Mutating a nanobody against a Thermoactinomyces Sm protein

The target was an Sm domain-containing protein from Thermoactinomyces: MNREQDQILSQLKEKGDTVKIYLVNGYQYQGKVNDFDKYTLSIEVDGEMFVISKKMVSTIEMSKPPEMF

The starting nanobody, numbered sequentially rather than by an antibody scheme: QVQLQESGGGLVQAGGSLRLSCTVSGRIPSIGALGWFRQAAGKGREFVAAMIWGVDIRYHTDSVKGRFTISKDSAKNTMYLQMNSLKPEDTAVYYCAHLVYDVGSLRFLRVDNWGQGTQVTVSS

Predicted complex (target, then binder):
């Protein structure tokens, strides 16, 4: 899980895609992944930077459908 | 190659809800992907939603965002599509699909195999 999640986070950071991150406490952030480390990720929402514990992440909703075929 | 079996389709009035199920026999790796496609009469199959099995990452096509939610129950080896606020234009045969996903590019490369489909009909 952690290795695959980090690979996906790295691609999100590189591509600059907007995502919606749902937290286990019901909060959500919609923005671009800025950076991450072993325990946290940062997301930029309308020019503001938020740092999120990876333990709090419930679901990541991708903003656009993936390229197909 | 995994086997996929859909259920839960039917006839429902506009504004109603249905939950589709896709039971999987066989093992899905953590970076494996399952998805829902639909095909209306006379049209091609179109993407609806997908999830990466072992990572909590989900995709929904724009026309269903806020109305449809893909989910899973790992203990039952089953994927779901909760469909709310159904519209007549959601009428289609819905197919479960096993997708090959590339984490290095965030792309679905191909469909490995399909279920047999379940009809959803939304009347006005």
């Amino acid at each position: 899980m952690n290795r695959e999640q980090d690979q996906i986070l790295s691609q999100l950071k590189e591509k600059g895609d907007t995502v919606k991150i749902y937290l286990v406490n019901g909060y959500q952030y919609q923005g671009k992944v800025n950076d991450f480390d072993k325990y946290t990720l940062s997301i930029e929402v309308d020019g503001e930077m938020f740092v999120i514990s990876k333990k709090m992440v419930s679901t990541i909703e991708m903003s656009k459908p993936p390229e197909m075929f | 190659q995994v086997q996929l079996q859909e259920s839960g389709g039917g006839l429902v009035q506009a504004g109603g809800s249905l939950r589709l199920s896709c039971t999987v026999s066989g093992r899905i790796p953590s970076i494996g992907a399952l998805g829902w496609f639909r095909q209306a009469a006379g049209k091609g199959r179109e993407f609806v939603a997908a999830m990466i099995w072992g990572v909590d990452i989900r995709y929904h096509t724009d026309s269903v965002k806020g109305r449809f939610t893909i989910s899973k129950d790992s203990a039952k080896n089953t994927m779901y599509l909760q469909m709310n606020s159904l519209k007549p234009e959601d009428t289609a045969v819905y197919y479960c699909a096993h997708l090959v996903y590339d984490v290095g590019s965030l792309r679905f490369l191909r469909v490995d195999n399909w279920g047999q489909g379940t009809q959803v009909t939304v009347s006005s």

All structures and binding changes here were computed by a prediction model, and none was measured.

The first variant was D56V+Y59H+V103S. In the binder's CDR2, D56 paired backbones with target I60 and Y59 lay against target M62 and P66, while V103 in CDR3 touched the target helix at Q7 and I8. The trio was predicted to impair binding severely. No reliable pose emerged to show why, and the starting design remained the parent sequence.

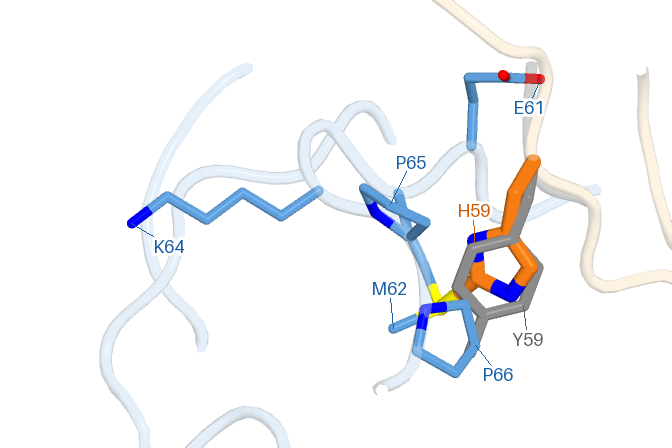
Y59H near target M62 and P66, with the old side chain gray, the new one orange and target residues blue. Here and below, any dashes link polar atoms that lie close in one sampled model; the text goes by what most predictions agree on, which may be fewer bonds.

V103D+R110S changed two CDR3 residues, the valine on the helix and an arginine resting on target F69. It came out far behind in the prediction, with no settled pose. A charge beside the target's hydrophobic I8 may have been costly.

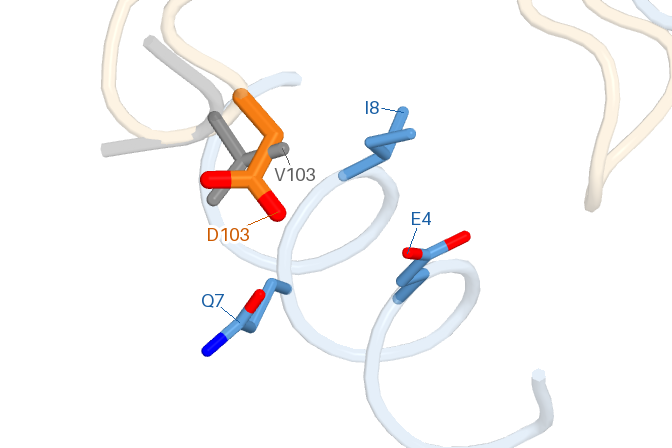
V103D beside target E4, Q7 and I8.

I31W+S105E replaced a CDR1 isoleucine touching target E4 and a CDR3 serine with a backbone hydrogen bond to target K15. The pair was expected to help and became the parent sequence. W31 covered target E4, Q7 and I8 and hydrogen-bonded to Q7, while E105 only grazed K15. The broad indole plausibly offset lost helix contacts at binder G104 and L106, though either mutation could have contributed.

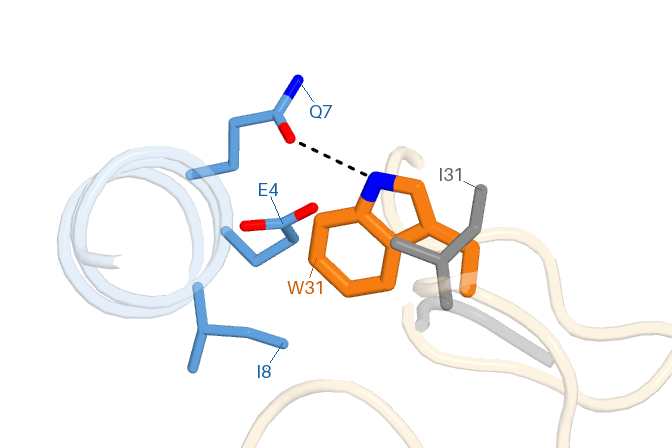
I31W beside target E4, Q7 and I8.

S30D+D56H altered a CDR1 serine hydrogen-bonded to target E4 and the aspartate paired with target I60. By the model, it was much less likely to bind. H56 kept the pairing and reached target T59 and the S58 backbone, but D30 sat close to E4, suggesting repulsion between the two acids.

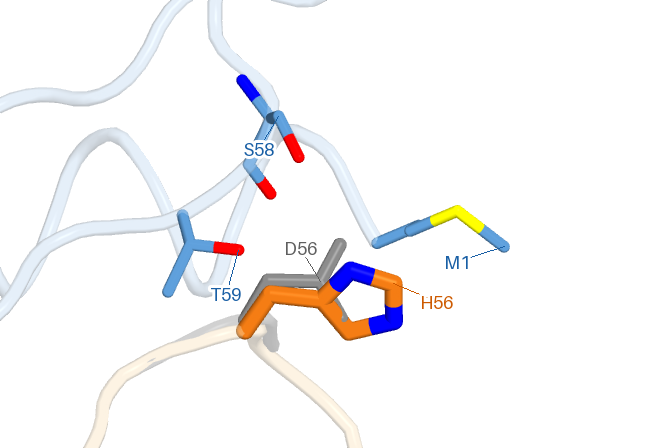
D56H near target M1, S58 and T59.

S30T+W31L+Y59I+F108D changed both CDR1 helix contacts, the tyrosine on target M62 and P66, and CDR3's F108, which lay on target P66 and M68 and paired backbones with E67 and F69. It was computed to be strongly unfavorable. The model could not place it reliably, perhaps because three aromatic contacts went at once.

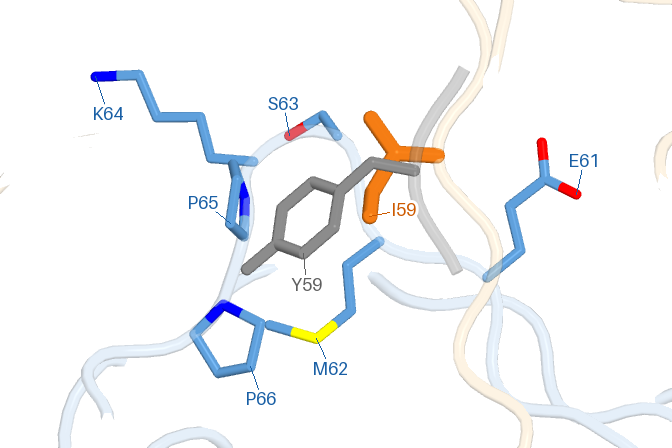
Y59I along target E61 through P66.

In I57V+V103F+L106Y+L109I, CDR2's I57 had touched target I8, I60 and M62. In CDR3, V103 had met Q7 and I8, L106 had met Q11, K15 and M62, and L109 had skimmed F69. The set was expected to hurt badly. Y106 retained only Q11, and binder W31 lost Q7, hinting that the new rings fitted poorly along the helix.

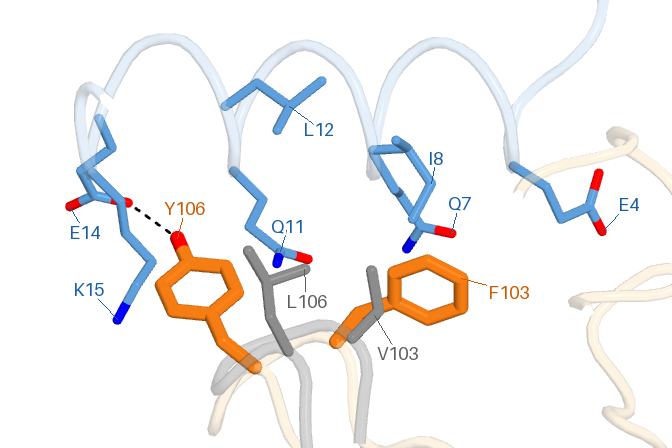
L106Y and V103F near target Q7, I8, Q11 and K15.

S30Y+D56G+R110L replaced the serine bonded to target E4, the aspartate paired with I60 and an arginine now just brushing F69. Predicted binding fell sharply, leaving no dependable pose. Glycine might have loosened the pairing strand, but there were no contacts to confirm it.

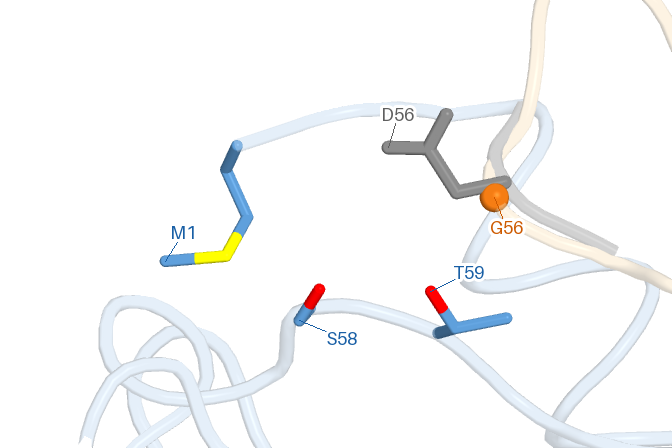
D56G near target M1, S58 and T59.

Next came R58K+V103I+G104R+E105S. CDR2's R58 had touched target T59, paired backbones with I60 and M62 and formed a salt bridge with E61; the other three faced the helix, G104 and E105 only lightly. The variant came out behind in the prediction. K58 kept the pairing without the salt bridge, and binder F108 lost its backbone bonds to target E67 and F69, a possible cause.

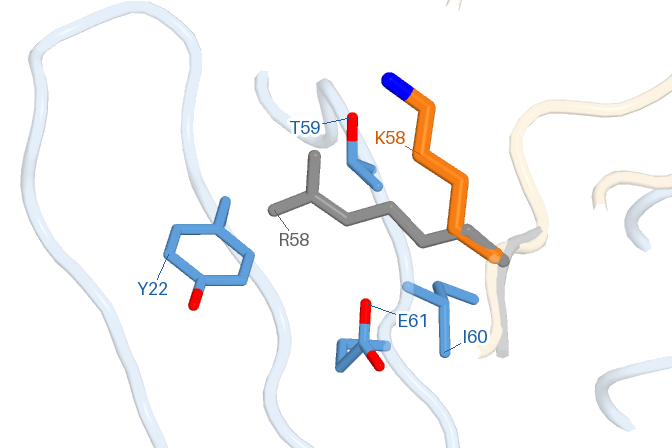
R58K beside target Y22, T59, I60 and E61.

D56T+Y59H+Y101K+R110Y replaced the aspartate paired with target I60, the tyrosine on target M62 and P66, and two CDR3 residues in faint contact, Y101 with target I8 and R110 with target F69. The combination was expected to hurt severely. The model found no trustworthy placement, so the contacts could not say which mutation was responsible.

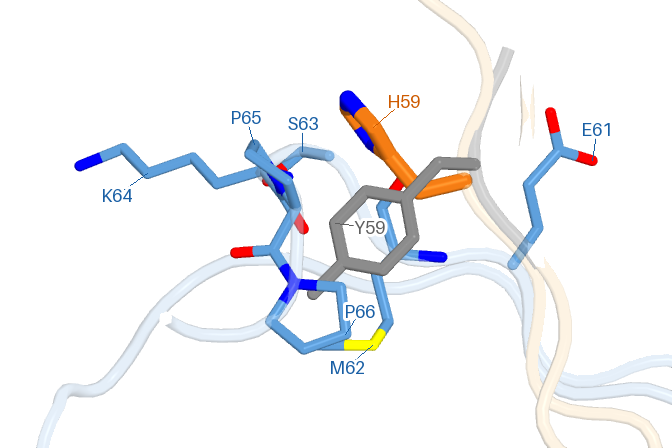
Y59H along target E61 through P66.

G54N+I57V+R58V+V111M changed a CDR2 glycine with no steady contact, the two strand residues along target I60 and M62, and a CDR3 valine on F69. It was predicted to improve binding and became the parent sequence. N54 grazed target E4, V57 kept I8 and M62, and M111 kept F69. V58 held the backbone pairing and lay against T59 and E61, so the salt bridge appeared dispensable. Valine's preference for strands may have helped.

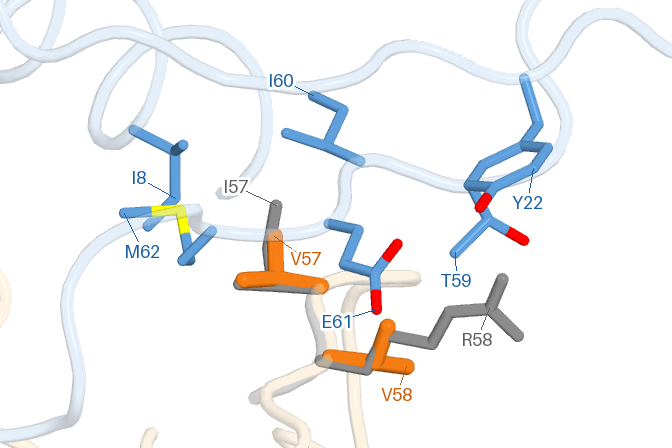
R58V and I57V near target I8, Y22 and T59 through M62.

W31I+E105S restored two starting residues, removing the tryptophan on target E4, Q7 and I8 and the glutamate near K15. By the model, this variant was less likely to bind. I31 found no steady contact, a loss that renewed helix contacts at binder G104 and L106 apparently did not repay.

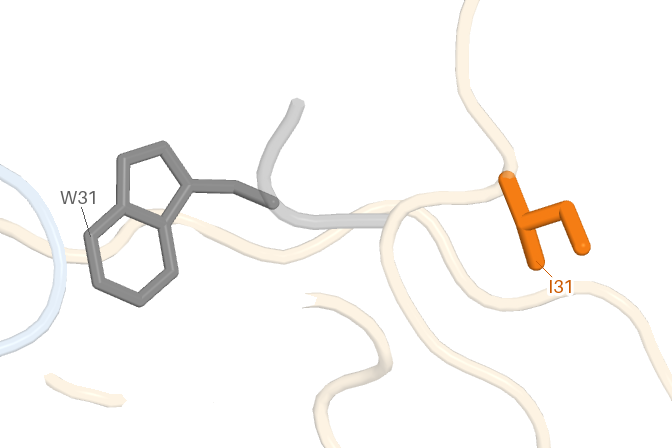
W31I, with the old binder laid onto the new pose and no target residue near enough to draw.

D56E+Y59F+Y101V altered the aspartate paired with target I60, the tyrosine on M62 and P66, and a CDR3 tyrosine skimming I8 and M62. It was computed to be highly unfavorable. E56 and F59 preserved their contacts, but V101 made no steady ones, and binder L99, V103 and L106 each lost a partner. CDR3 may have lost support.

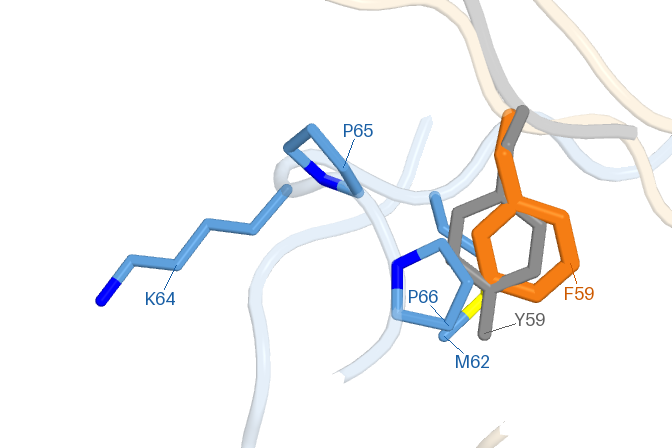
Y59F near target M62, K64, P65 and P66.

S30G+V58F+Y101F+G104Y changed the valine on target T59 and E61 and three residues lightly touching the helix. It fell far behind in the prediction. Yet F58 extended to target Y22, and F101 settled against I8 and M62, so the contacts did not explain the result.

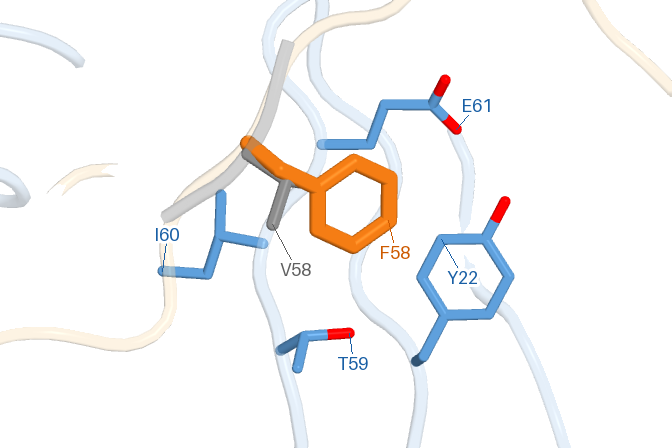
V58F beside target Y22, T59, I60 and E61.

D56Q+Y59M+V103T+R107I replaced the two CDR2 residues at target I60, M62 and P66, the valine on Q7 and I8, and a CDR3 arginine salt-bridged to E67. It was expected to hurt greatly. Q56 and M59 held their contacts, but T103 left Q7 and I8, and I107 moved to F69. Trading the salt bridge for a close approach of binder E105 to target E67 probably added repulsion.

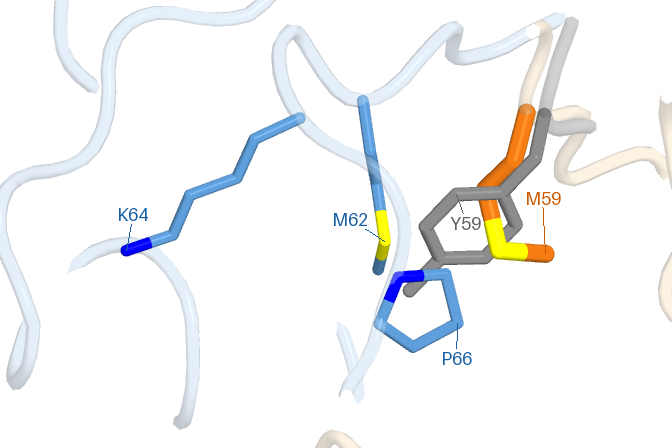
Y59M near target M62, K64 and P66.

V103I+E105S enlarged the valine on target Q7 and I8 and removed the glutamate near K15. The pair was predicted to impair binding. I103 added target Q11 and S105 still grazed K15, leaving no obvious explanation, unless the glutamate had supplied a longer-range attraction.

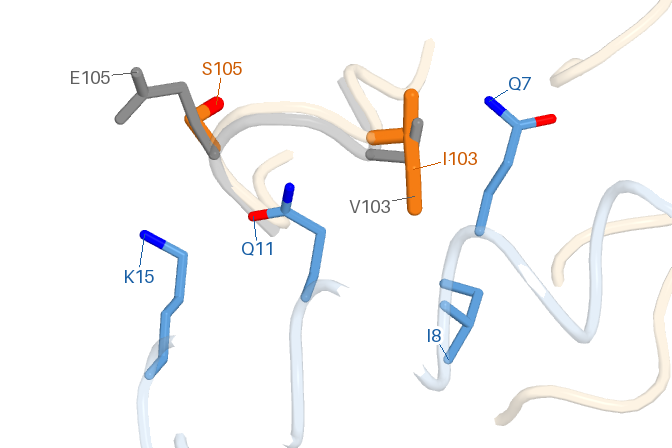
V103I and E105S near target Q7, I8, Q11 and K15.

W31I+D56N+V103I changed two residues sharing target Q7 and I8, plus the aspartate paired with I60. It came out ahead in the prediction and became the parent sequence. I31 lost contact, but I103 reached target E4, binder N54 hydrogen-bonded to E4, and N56 bonded to the target's S58 backbone. H56 had made that last bond in a losing variant, so it was no guarantee. W31I and V103I had previously lost alongside E105S, suggesting that keeping E105 or adding N56 mattered.

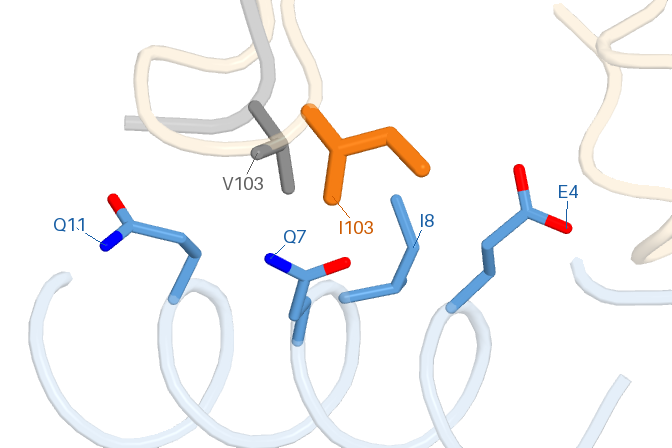
V103I beside target E4, Q7, I8 and Q11.

N56P+F108K replaced that asparagine and the phenylalanine lying along target P66 through F69. By the model, this variant was more likely to bind, and it became the parent sequence. P56 kept the I60 pairing, K108 lay against target E67 and F69, and binder L109 now made the backbone bonds to those two. Proline may have stiffened CDR2, while lysine plausibly suited the acidic E67.

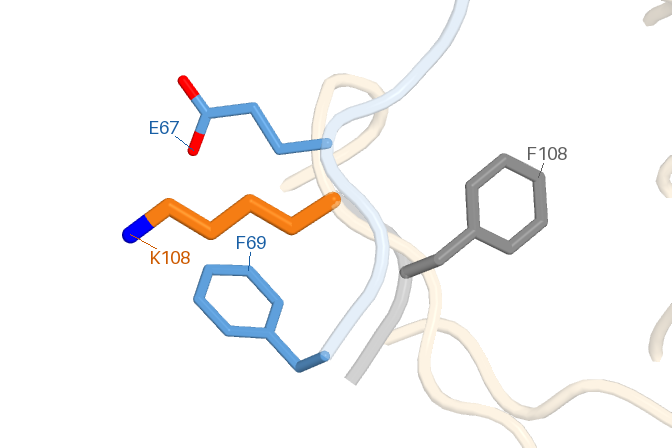
F108K near target E67 and F69, with the old binder laid onto the new pose.

I52Y+I103L+G104E changed a CDR2 isoleucine on target I8, the isoleucine on Q7, and the glycine whose backbone bonded to Q11. It was computed to be unfavorable. Y52 added target M62, but neither L103 nor E104 held a steady contact, which probably weakened the modelled grip on the helix.

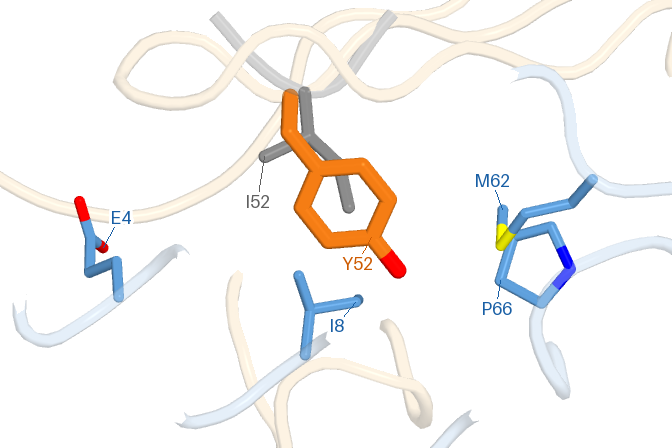
I52Y among target E4, I8, M62 and P66.

V55A+L99D altered a CDR2 valine against target E4, Q5 and I8 and a CDR3 leucine brushing M68. It was predicted to impair binding heavily. The nanobody shifted, A55 lost I8, and framework residues F37 and F47 lost contacts with target M68, P65 and P66. A smaller side chain on the helix and a charge near this hydrophobic patch could both have contributed.

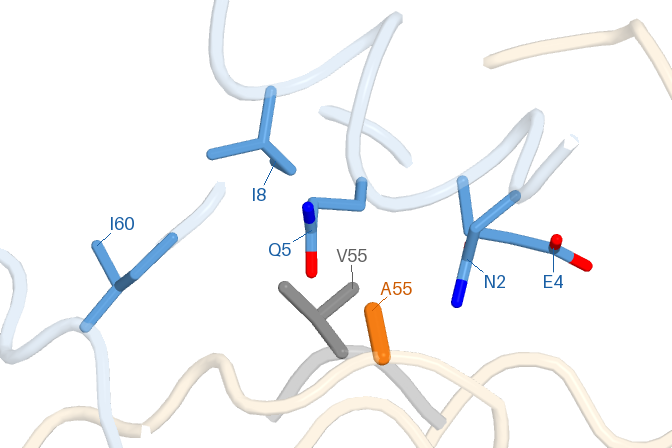
V55A near target N2, E4, Q5, I8 and I60.

The best design, far ahead of the start in the prediction, differed from it by G54N+D56P+I57V+R58V+V103I+S105E+F108K+V111M: QVQLQESGGGLVQAGGSLRLSCTVSGRIPSIGALGWFRQAAGKGREFVAAMIWNVPVVYHTDSVKGRFTISKDSAKNTMYLQMNSLKPEDTAVYYCAHLVYDIGELRKLRMDNWGQGTQVTVSS

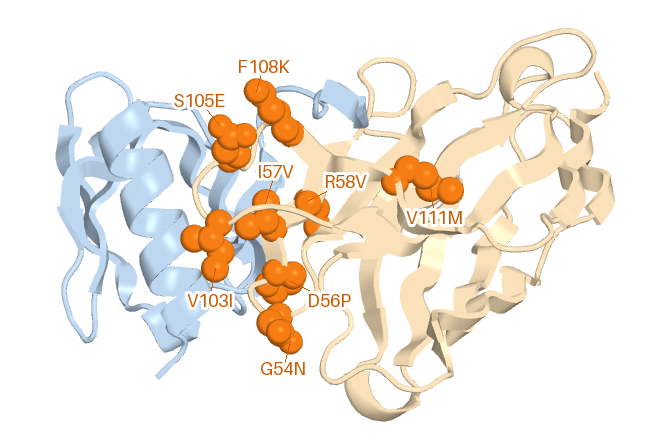
The final complex, with the target pale blue, the binder pale orange and side chains differing from the start as orange spheres.

The predictions favored a binder that paired its CDR2 backbone with target I60 and M62, using proline at 56, compact valines at 57 and 58, and tyrosine at 59 against M62 and P66. On the target helix, they favored aliphatic side chains at binder 52, 55, 103 and 106, hydrogen bonds from N54 and Y101 to target E4, and glutamate at 105. The target's tail, P65 through F69, was held by framework F37 and F47 and by binder 107 through 111, with basic side chains near target E67.

The predictions disfavored acids at binder 30, 99, 103 and 108, aromatic rings at 103 and 106, and every variant that replaced Y59, G104, E105 or R110. These mutations always came with others, so each preference remained an inference from combinations.